The starting design is a 93-residue minibinder that lies edge to edge with a strand of its target, glucose-1-phosphate adenylyltransferase from Planctomycetia. All structures and outcomes here are computed, and none rests on a binding measurement.

Target sequence: MGSDLTDSPADLAQHAAAGRPPLGIGSGSRIIGAILDKNTQVGQNVIIENVKQVENSDAQPPCLIRDGIPILCKEGILRDGFRLLG

Starting design: SLEELFERYAAAIIEELAGVEGFDASDVHINGGEVELKVHGLAIRLFLDDPNDPETVNLAMDLDEADEDDLNIGKRIIRAALKVVAEYKAENQ

In silico complex, binder last:
Amino acid sequence: MGSDLTDSPADLAQHAAAGRPPLGIGSGSRIIGAILDKNTQVGQNVIIENVKQVENSDAQPPCLIRDGIPILCKEGILRDGFRLLG
Amino acid sequence: SLEELFERYAAAIIEELAGVEGFDASDVHINGGEVELKVHGLAIRLFLDDPNDPETVNLAMDLDEADEDDLNIGKRIIRAALKVVAEYKAENQ
Repeated sequence: MGSDLTDSPADLAQHAAAGRPPLGIGSGSRIIGAILDKNTQVGQNVIIENVKQVENSDAQPPCLIRDGIPILCKEGILRDGFRLLG
Repeated sequence: SLEELFERYAAAIIEELAGVEGFDASDVHINGGEVELKVHGLAIRLFLDDPNDPETVNLAMDLDEADEDDLNIGKRIIRAALKVVAEYKAENQ
């Protein structure tokens, strides 16, 4: 959904071998009000929602919060179960 | 309706970015459950993570190409979209 690229069967195998999710946003994830890189890889059951209403977080690669908005930086890979709540 | 929601997103984006250098309202398109636009030639897409939940609105943009001004524009778009979502949910719940 948030990615312009599409995984080939070989790409999917490479991601799986490295323990990384495919391009896009995995099932069960809930991502709210974020800015994502065009080639993001977000796993299953990930939550990104700034419920604590933090205005600016310290740098926390691959994510940060700026002006209250979560930003998933370039080459950001979020593994299954990752949570950013502010 | 979902079509109505995306038209409201598009209208809110046009209003928010009126007069911004490098933005033309004619670049704003609703396409396949997304709102597409350009600022300074940078493609930006507004989309729902869950098409059944308007709160899951997000932006996709090429962060390798985006400078600080582009990011600030993205933040303005997301804020405008979240305001639309709050209004839409109040009207349809």

The binder's fourth strand, from Val57 to Met61, makes backbone hydrogen bonds with the target between Gly33 and Lys38. Its third strand reaches the target's N-terminus and Ile25, its second helix lies against target Gly33, Arg66, Asp67 and Ile69, and its acidic loops meet target Arg30 and Lys74. Each mutant is made from the best design so far and compared with it.

What does T56M/A60M/L63N do? Binder Thr56 grazes the target near Arg30, Ala60 touches target Gly2, and Leu63 lies against target Asp37 and Cys73. Predicted affinity falls. Both methionines find contacts, but Asn63 only skims the target and loses the backbone hydrogen bond to Asp37. Losing the leucine may be the cost, though the edits are not separated.

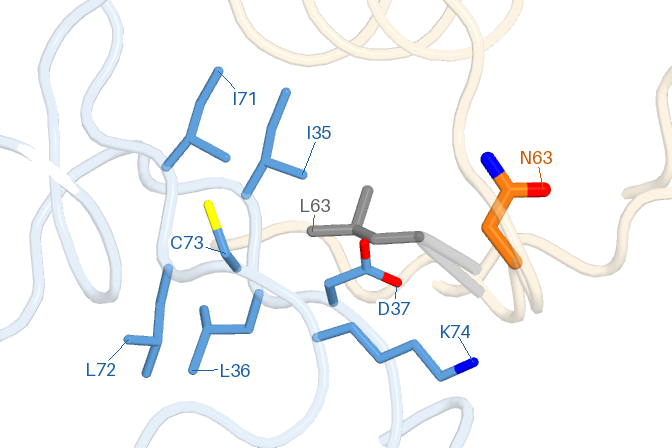
L63N near target Ile35, Asp37 and Cys73, with the old side chain gray, the new one orange and target residues blue. Only one of the repeated predictions is pictured each time, with dashes for its possible hydrogen bonds; the text follows the consensus of the predictions, so the two can differ.

What about A60M alone, replacing the small strand residue beside target Gly2? Predicted binding is about the same. Met60 reaches target Lys38, while binder Arg45 and Phe47 lose contacts with the target's N-terminus, perhaps an even exchange. This edit alone does not account for the previous result.

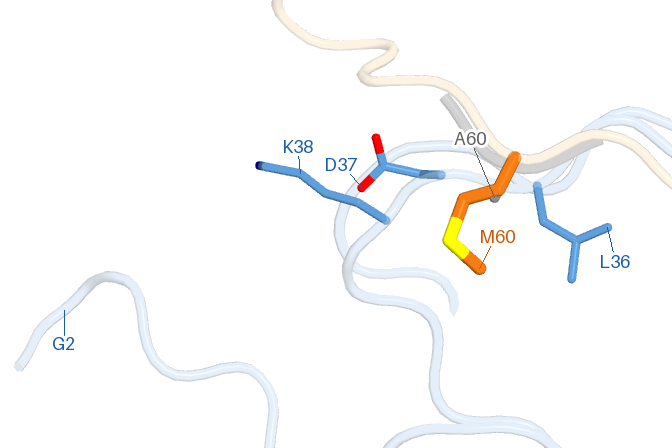
A60M with target Gly2, Leu36, Asp37 and Lys38.

How does L59Y/L63W/R79K fare? Binder Leu59 rests on target Ile35, Leu63 meets target Asp37 and Cys73, and Arg79 hydrogen-bonds to the target's Asp67 backbone. The modelled interface deteriorates sharply. Tyr59 keeps the strand pairing, but Trp63 has no lasting contact, and Lys79 trades the hydrogen bond for a touch on target Ile69. The rings may be too bulky, but no single edit can be blamed.

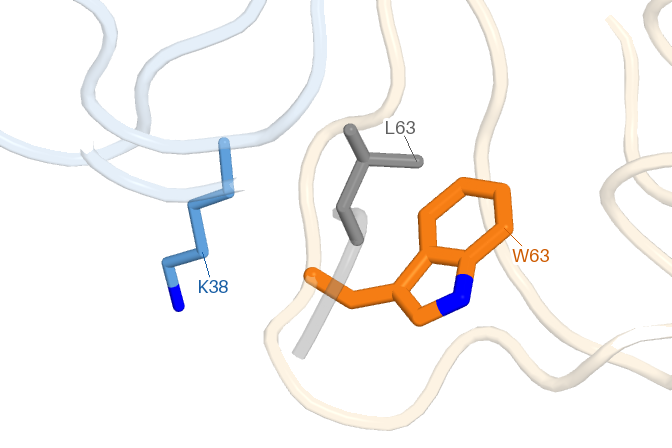
L63W near target Lys38, with the old binder laid onto the new pose.

Does D62E matter, given that binder Asp62 touches target Lys38 and sits close to the like charge of target Asp37? Predicted affinity hardly moves. Glu62 loses the lysine contact and remains near Asp37, so the longer side chain presumably leaves any repulsion in place.

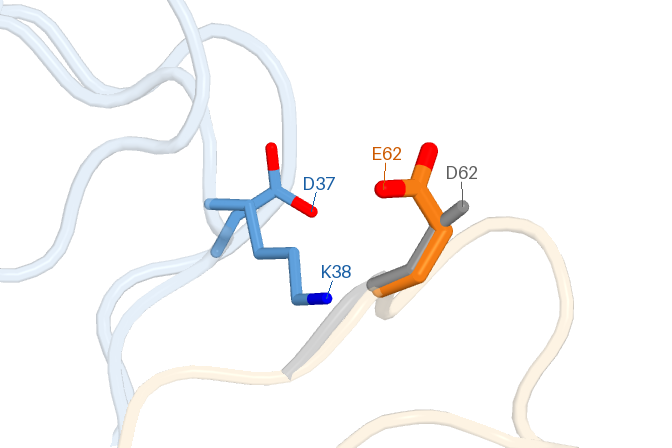
D62E with target Asp37 and Lys38.

What follows from R45Q/L82K? Binder Arg45 forms a salt bridge with target Asp4 and a hydrogen bond to the Gly2 backbone, while binder Leu82 covers target Gly33. The mutant comes out level in the prediction. Gln45 lets go of the target and Lys82 only brushes Gly33, which suggests that neither original contact is essential here.

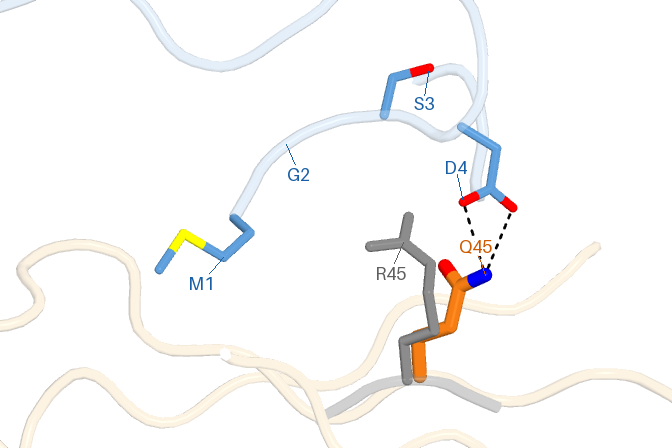
R45Q with the target's N-terminus, Met1 to Asp4.

What is the effect of E36Q/D49A? Binder Glu36 has no regular partner on the target, while Asp49 lies against target Ile25 and Ile31 and hydrogen-bonds to the latter's backbone. Predicted affinity rises, and both edits are carried forward. Gln36 stays clear of the target, Ala49 only grazes the isoleucines, and binder Phe47 exchanges the N-terminus for target Leu36. Removing a charge from a hydrophobic patch plausibly saves the cost of stripping away its water, although Gln36 could also contribute.

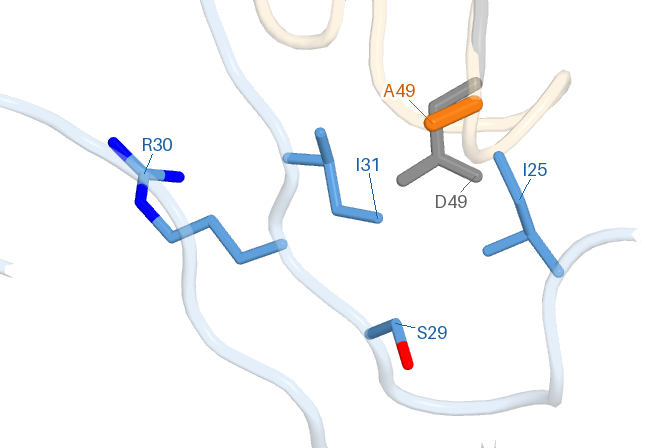
D49A with target Ile25, Ser29, Arg30 and Ile31.

Where does E55V/L59F/D64P lead? Binder Glu55 and Asp64 form salt bridges with target Arg30 and Lys74, and Leu59 leans on target Ile35. Predicted binding is much weaker. Both salt bridges disappear, and Phe59 keeps its backbone hydrogen bonds but loses Ile35. Any of these losses could matter.

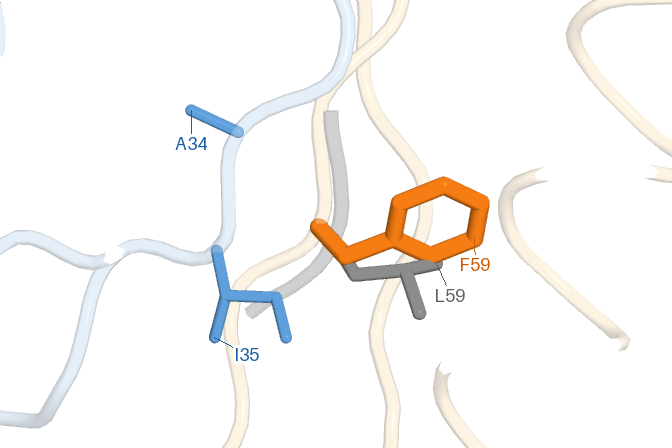
L59F, one edit of this mutant, with target Ala34 and Ile35.

What happens with L59Q, which puts an amide in place of the leucine against target Ile35? The mutant falls behind in the prediction. Gln59 retains both the strand pairing and the Ile35 contact, while binder Phe47 slips off target Leu36. A polar group is probably a poorer partner for isoleucine, even when it fits.

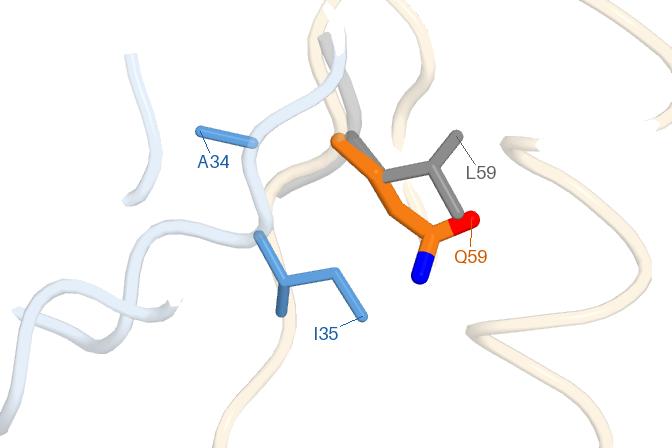
L59Q with target Ala34 and Ile35.

And L59F alone, with a ring replacing that same leucine beside target Ile35? Predicted affinity is far lower. Phe59 loses Ile35, and neighbouring binder Asn58 loses its hydrogen bond to target Gly33 and its contact with Ala34. The rigid ring seems to disturb the fit around the paired strands, and could by itself explain the result of E55V/L59F/D64P.

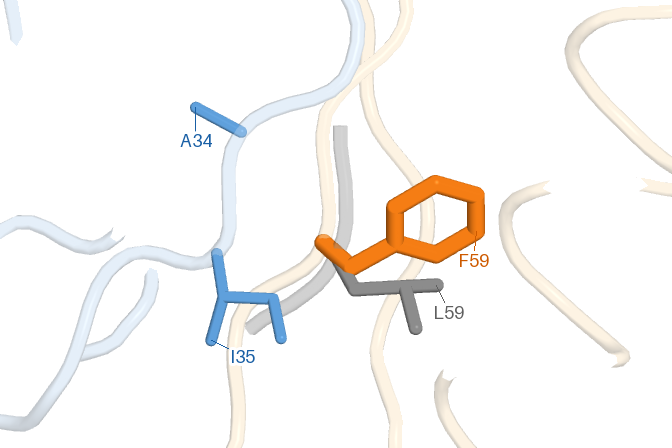
L59F as a single edit, with target Ala34 and Ile35.

What does E55S change, at the binder glutamate that pairs with target Arg30? The prediction is essentially unchanged. Ser55 makes only glancing contact with target Arg30 and Ile32. The lost salt bridge is apparently worth little, perhaps because binder Asp53 also pairs with that arginine.

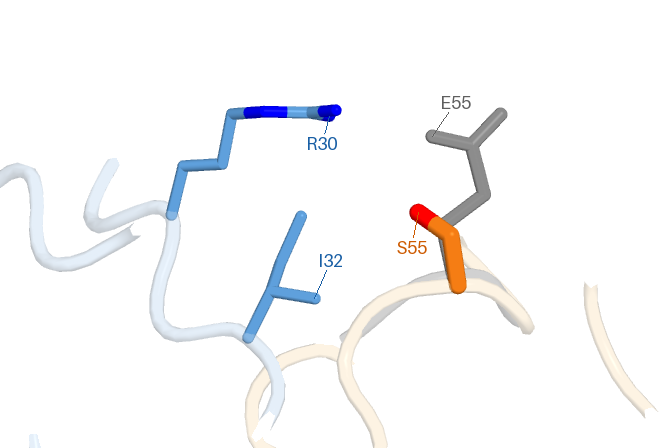
E55S with target Arg30 and Ile32.

How does A60K compare, now that binder Ala60 merely brushes target Leu36? Predicted binding is stronger, and the edit is kept. Lys60 forms a salt bridge with target Asp4. Since methionine made no clear difference here earlier, the gain probably comes from the positive charge more than from length.

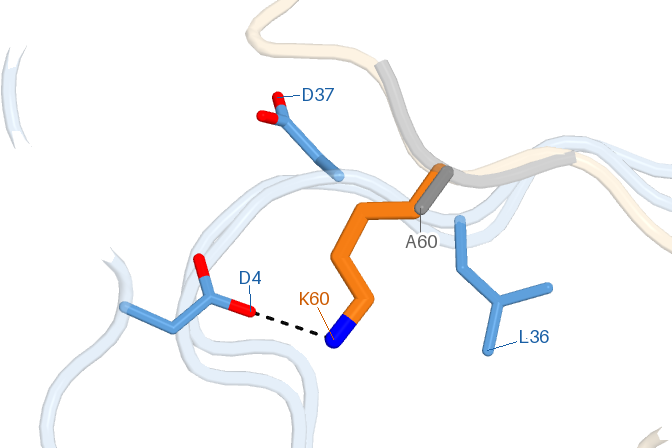
A60K with target Asp4, Leu36 and Asp37.

What comes of E3R/S26N/A43P, at binder positions that have no consistent contact with the target? The modelled interface improves, and all three edits join the best design so far. Pro43 now rests against target Met1, while Arg3 and Asn26 stay out of contact. The proline's nonpolar ring is the visible candidate, but the other edits might act through overall charge or the binder's fold.

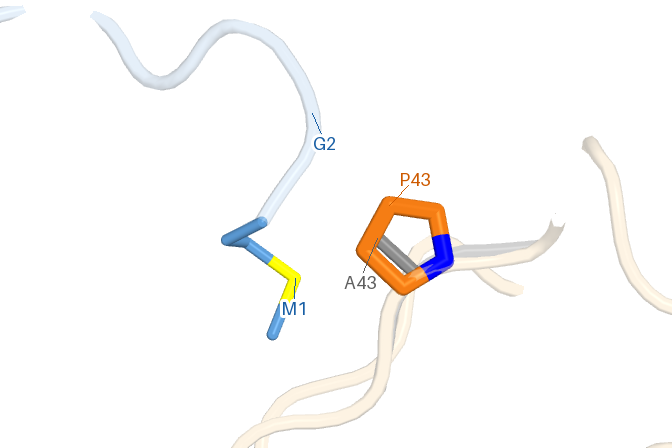
A43P with target Met1 and Gly2.

What does A49V/K60E bring? Binder Ala49 lightly touches target Ile25 and Ile31, and Lys60 contacts target Met1 and pairs with Asp4. Predicted affinity drops steeply. Val49 sits more fully on the isoleucines, but Glu60 cannot pair with Asp4, and the salt bridges of binder Arg45 to target Asp4 and binder Asp62 to target Lys38 also vanish. Charge reversal near an acidic residue is the likelier cause, though the valine is not tested alone.

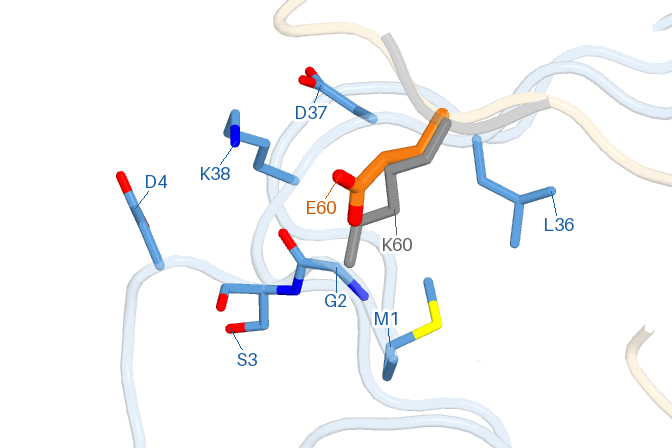
K60E with target Met1 to Asp4 and Leu36 to Lys38.

How does P43V/L59E turn out, when binder Pro43 touches target Met1 and Leu59 covers target Ile35? Predicted binding weakens. Val43 loses Met1, while Glu59 keeps the backbone pairing and the Ile35 contact. A charge against a hydrophobic residue is likely unfavorable, in line with the glutamine result, but the lost proline may share the cost.

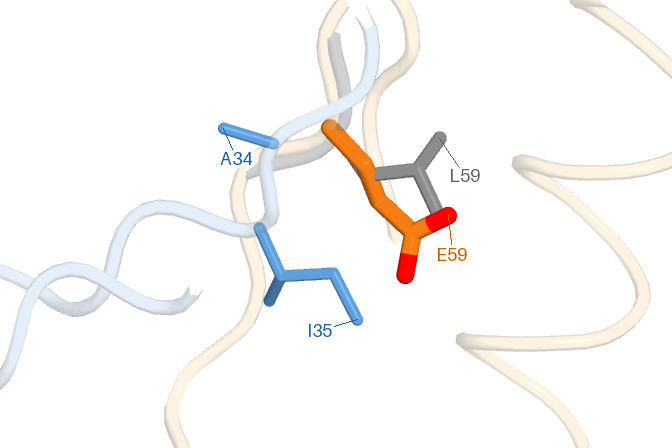
L59E with target Ala34 and Ile35.

What about G74F/I78L in the second helix? Binder Gly74 hardly reaches target Ile35, and Ile78 lies against target Gly33 and Ile69. The mutant is neither ahead nor behind in the prediction. Phe74 gains a fuller contact with Ile35, while Leu78 keeps Gly33 but gives up Ile69, so the changes may cancel.

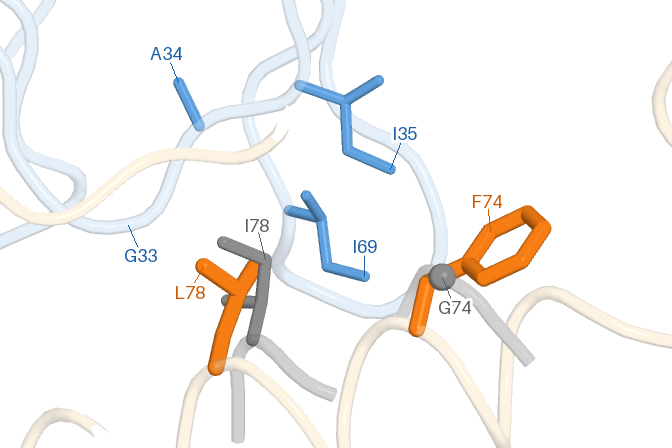
I78L and G74F with target Gly33, Ala34, Ile35 and Ile69.

What is the result of L63Y? Binder Leu63 now touches target Ile35 and Asp37, with a backbone hydrogen bond to the latter. Predicted affinity is lower. Tyr63 still meets Asp37 but loses Ile35, and its backbone bonds to target Lys74 instead. New polar contacts from binder Lys60 and Asp62 do not make up for it. Together with the asparagine and tryptophan mutants, this suggests that the site suits leucine's size and nonpolar character.

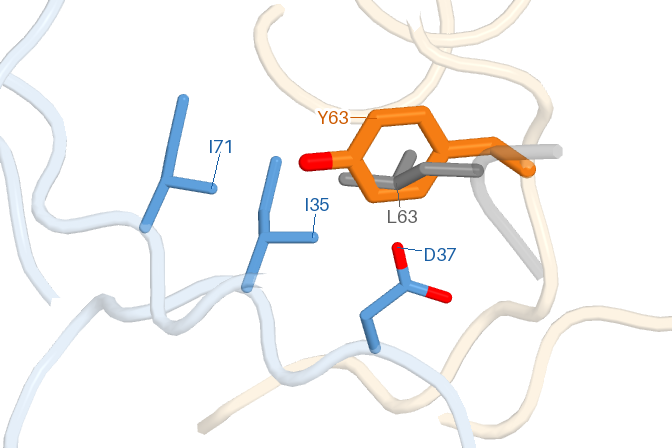
L63Y with target Ile35, Asp37 and Ile71.

How does I44V/L59V behave, shortening binder Ile44, which skims target Met1, and Leu59, which rests on target Ile35? Predicted affinity holds steady. Val44 leaves the target, while Val59 preserves the strand pairing and the Ile35 contact. Valine is aliphatic and at home in strands, which may be why it is tolerated where aromatic and polar replacements fare poorly.

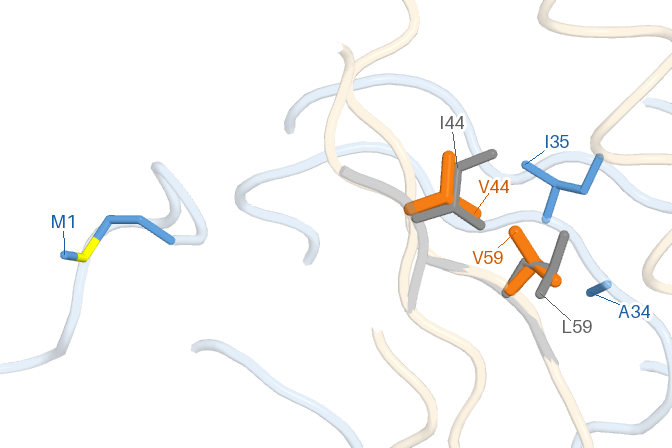
L59V and I44V with target Met1, Ala34 and Ile35.

What does R45L/K60M/L71W do? Binder Arg45 and Lys60 both touch target Met1 and pair with Asp4, while binder Leu71 grazes target Ile35 and Ile71. The modelled interface deteriorates. Trp71 spreads across target Ile35, Arg66, Ile69 and Ile71 and hydrogen-bonds to Asp67, but Leu45 and Met60 leave Asp4 without its salt bridges. That loss may outweigh the added packing, although the tryptophan's own effect is unknown.

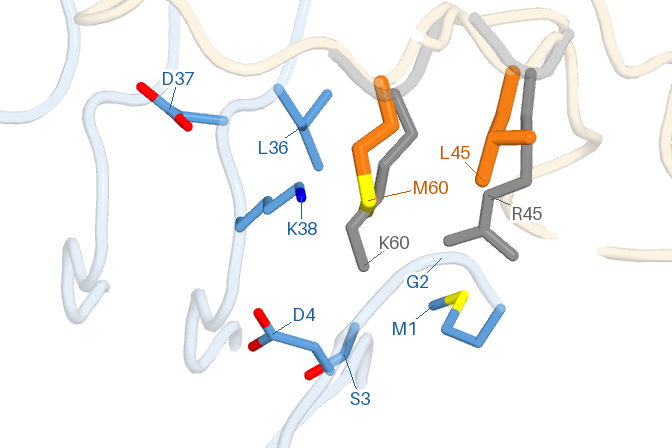
K60M and R45L with target Met1 to Asp4 and Leu36 to Lys38.

The best design overall is the starting design with E3R/S26N/E36Q/A43P/D49A/A60K. It comes out far ahead of the start in the prediction, and its interface is modelled with confidence.

Final design: SLRELFERYAAAIIEELAGVEGFDANDVHINGGEVQLKVHGLPIRLFLADPNDPETVNLKMDLDEADEDDLNIGKRIIRAALKVVAEYKAENQ

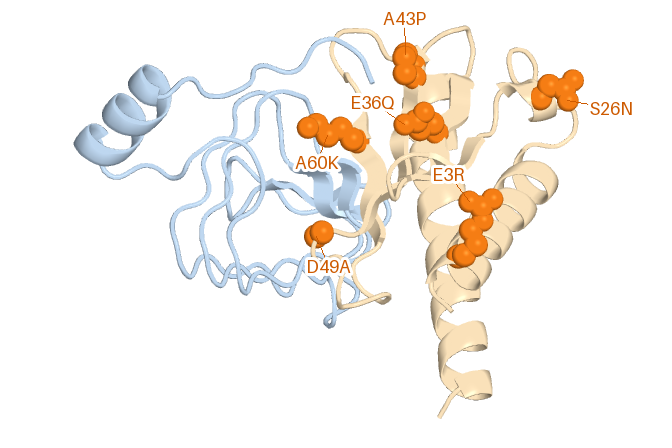
The final complex, with the target pale blue, the binder pale orange and the side chains that differ from the start as orange spheres.

The predictions favor a binder whose strand, from Val57 to Met61, pairs with the target's backbone from Gly33 to Leu36, supported by hydrogen bonds from binder Asn58. Around target Ile35 they favor modest aliphatic side chains: leucine or valine at binder position 59, and leucine at 63. Aromatic, polar and acidic replacements at 59, and aromatic or polar ones at 63, all appear in mutants with weaker predicted binding.

Near target Asp4, the predictions favor a positive charge, with lysine at binder position 60 as the clearest single gain and an acid there as something to avoid. With less certainty, because the edits came in groups, they favor a small uncharged residue at binder position 49, beside target Ile25 and Ile31, and proline at 43, against target Met1. Binder Lys75, Ile78 and Arg79 hold the second helix against target Arg66, Asp67 and Ile69, while positions 55 and 82 appear forgiving. Extra bulk brings no predicted gain in these mutants unless its chemistry matches the patch of target it meets.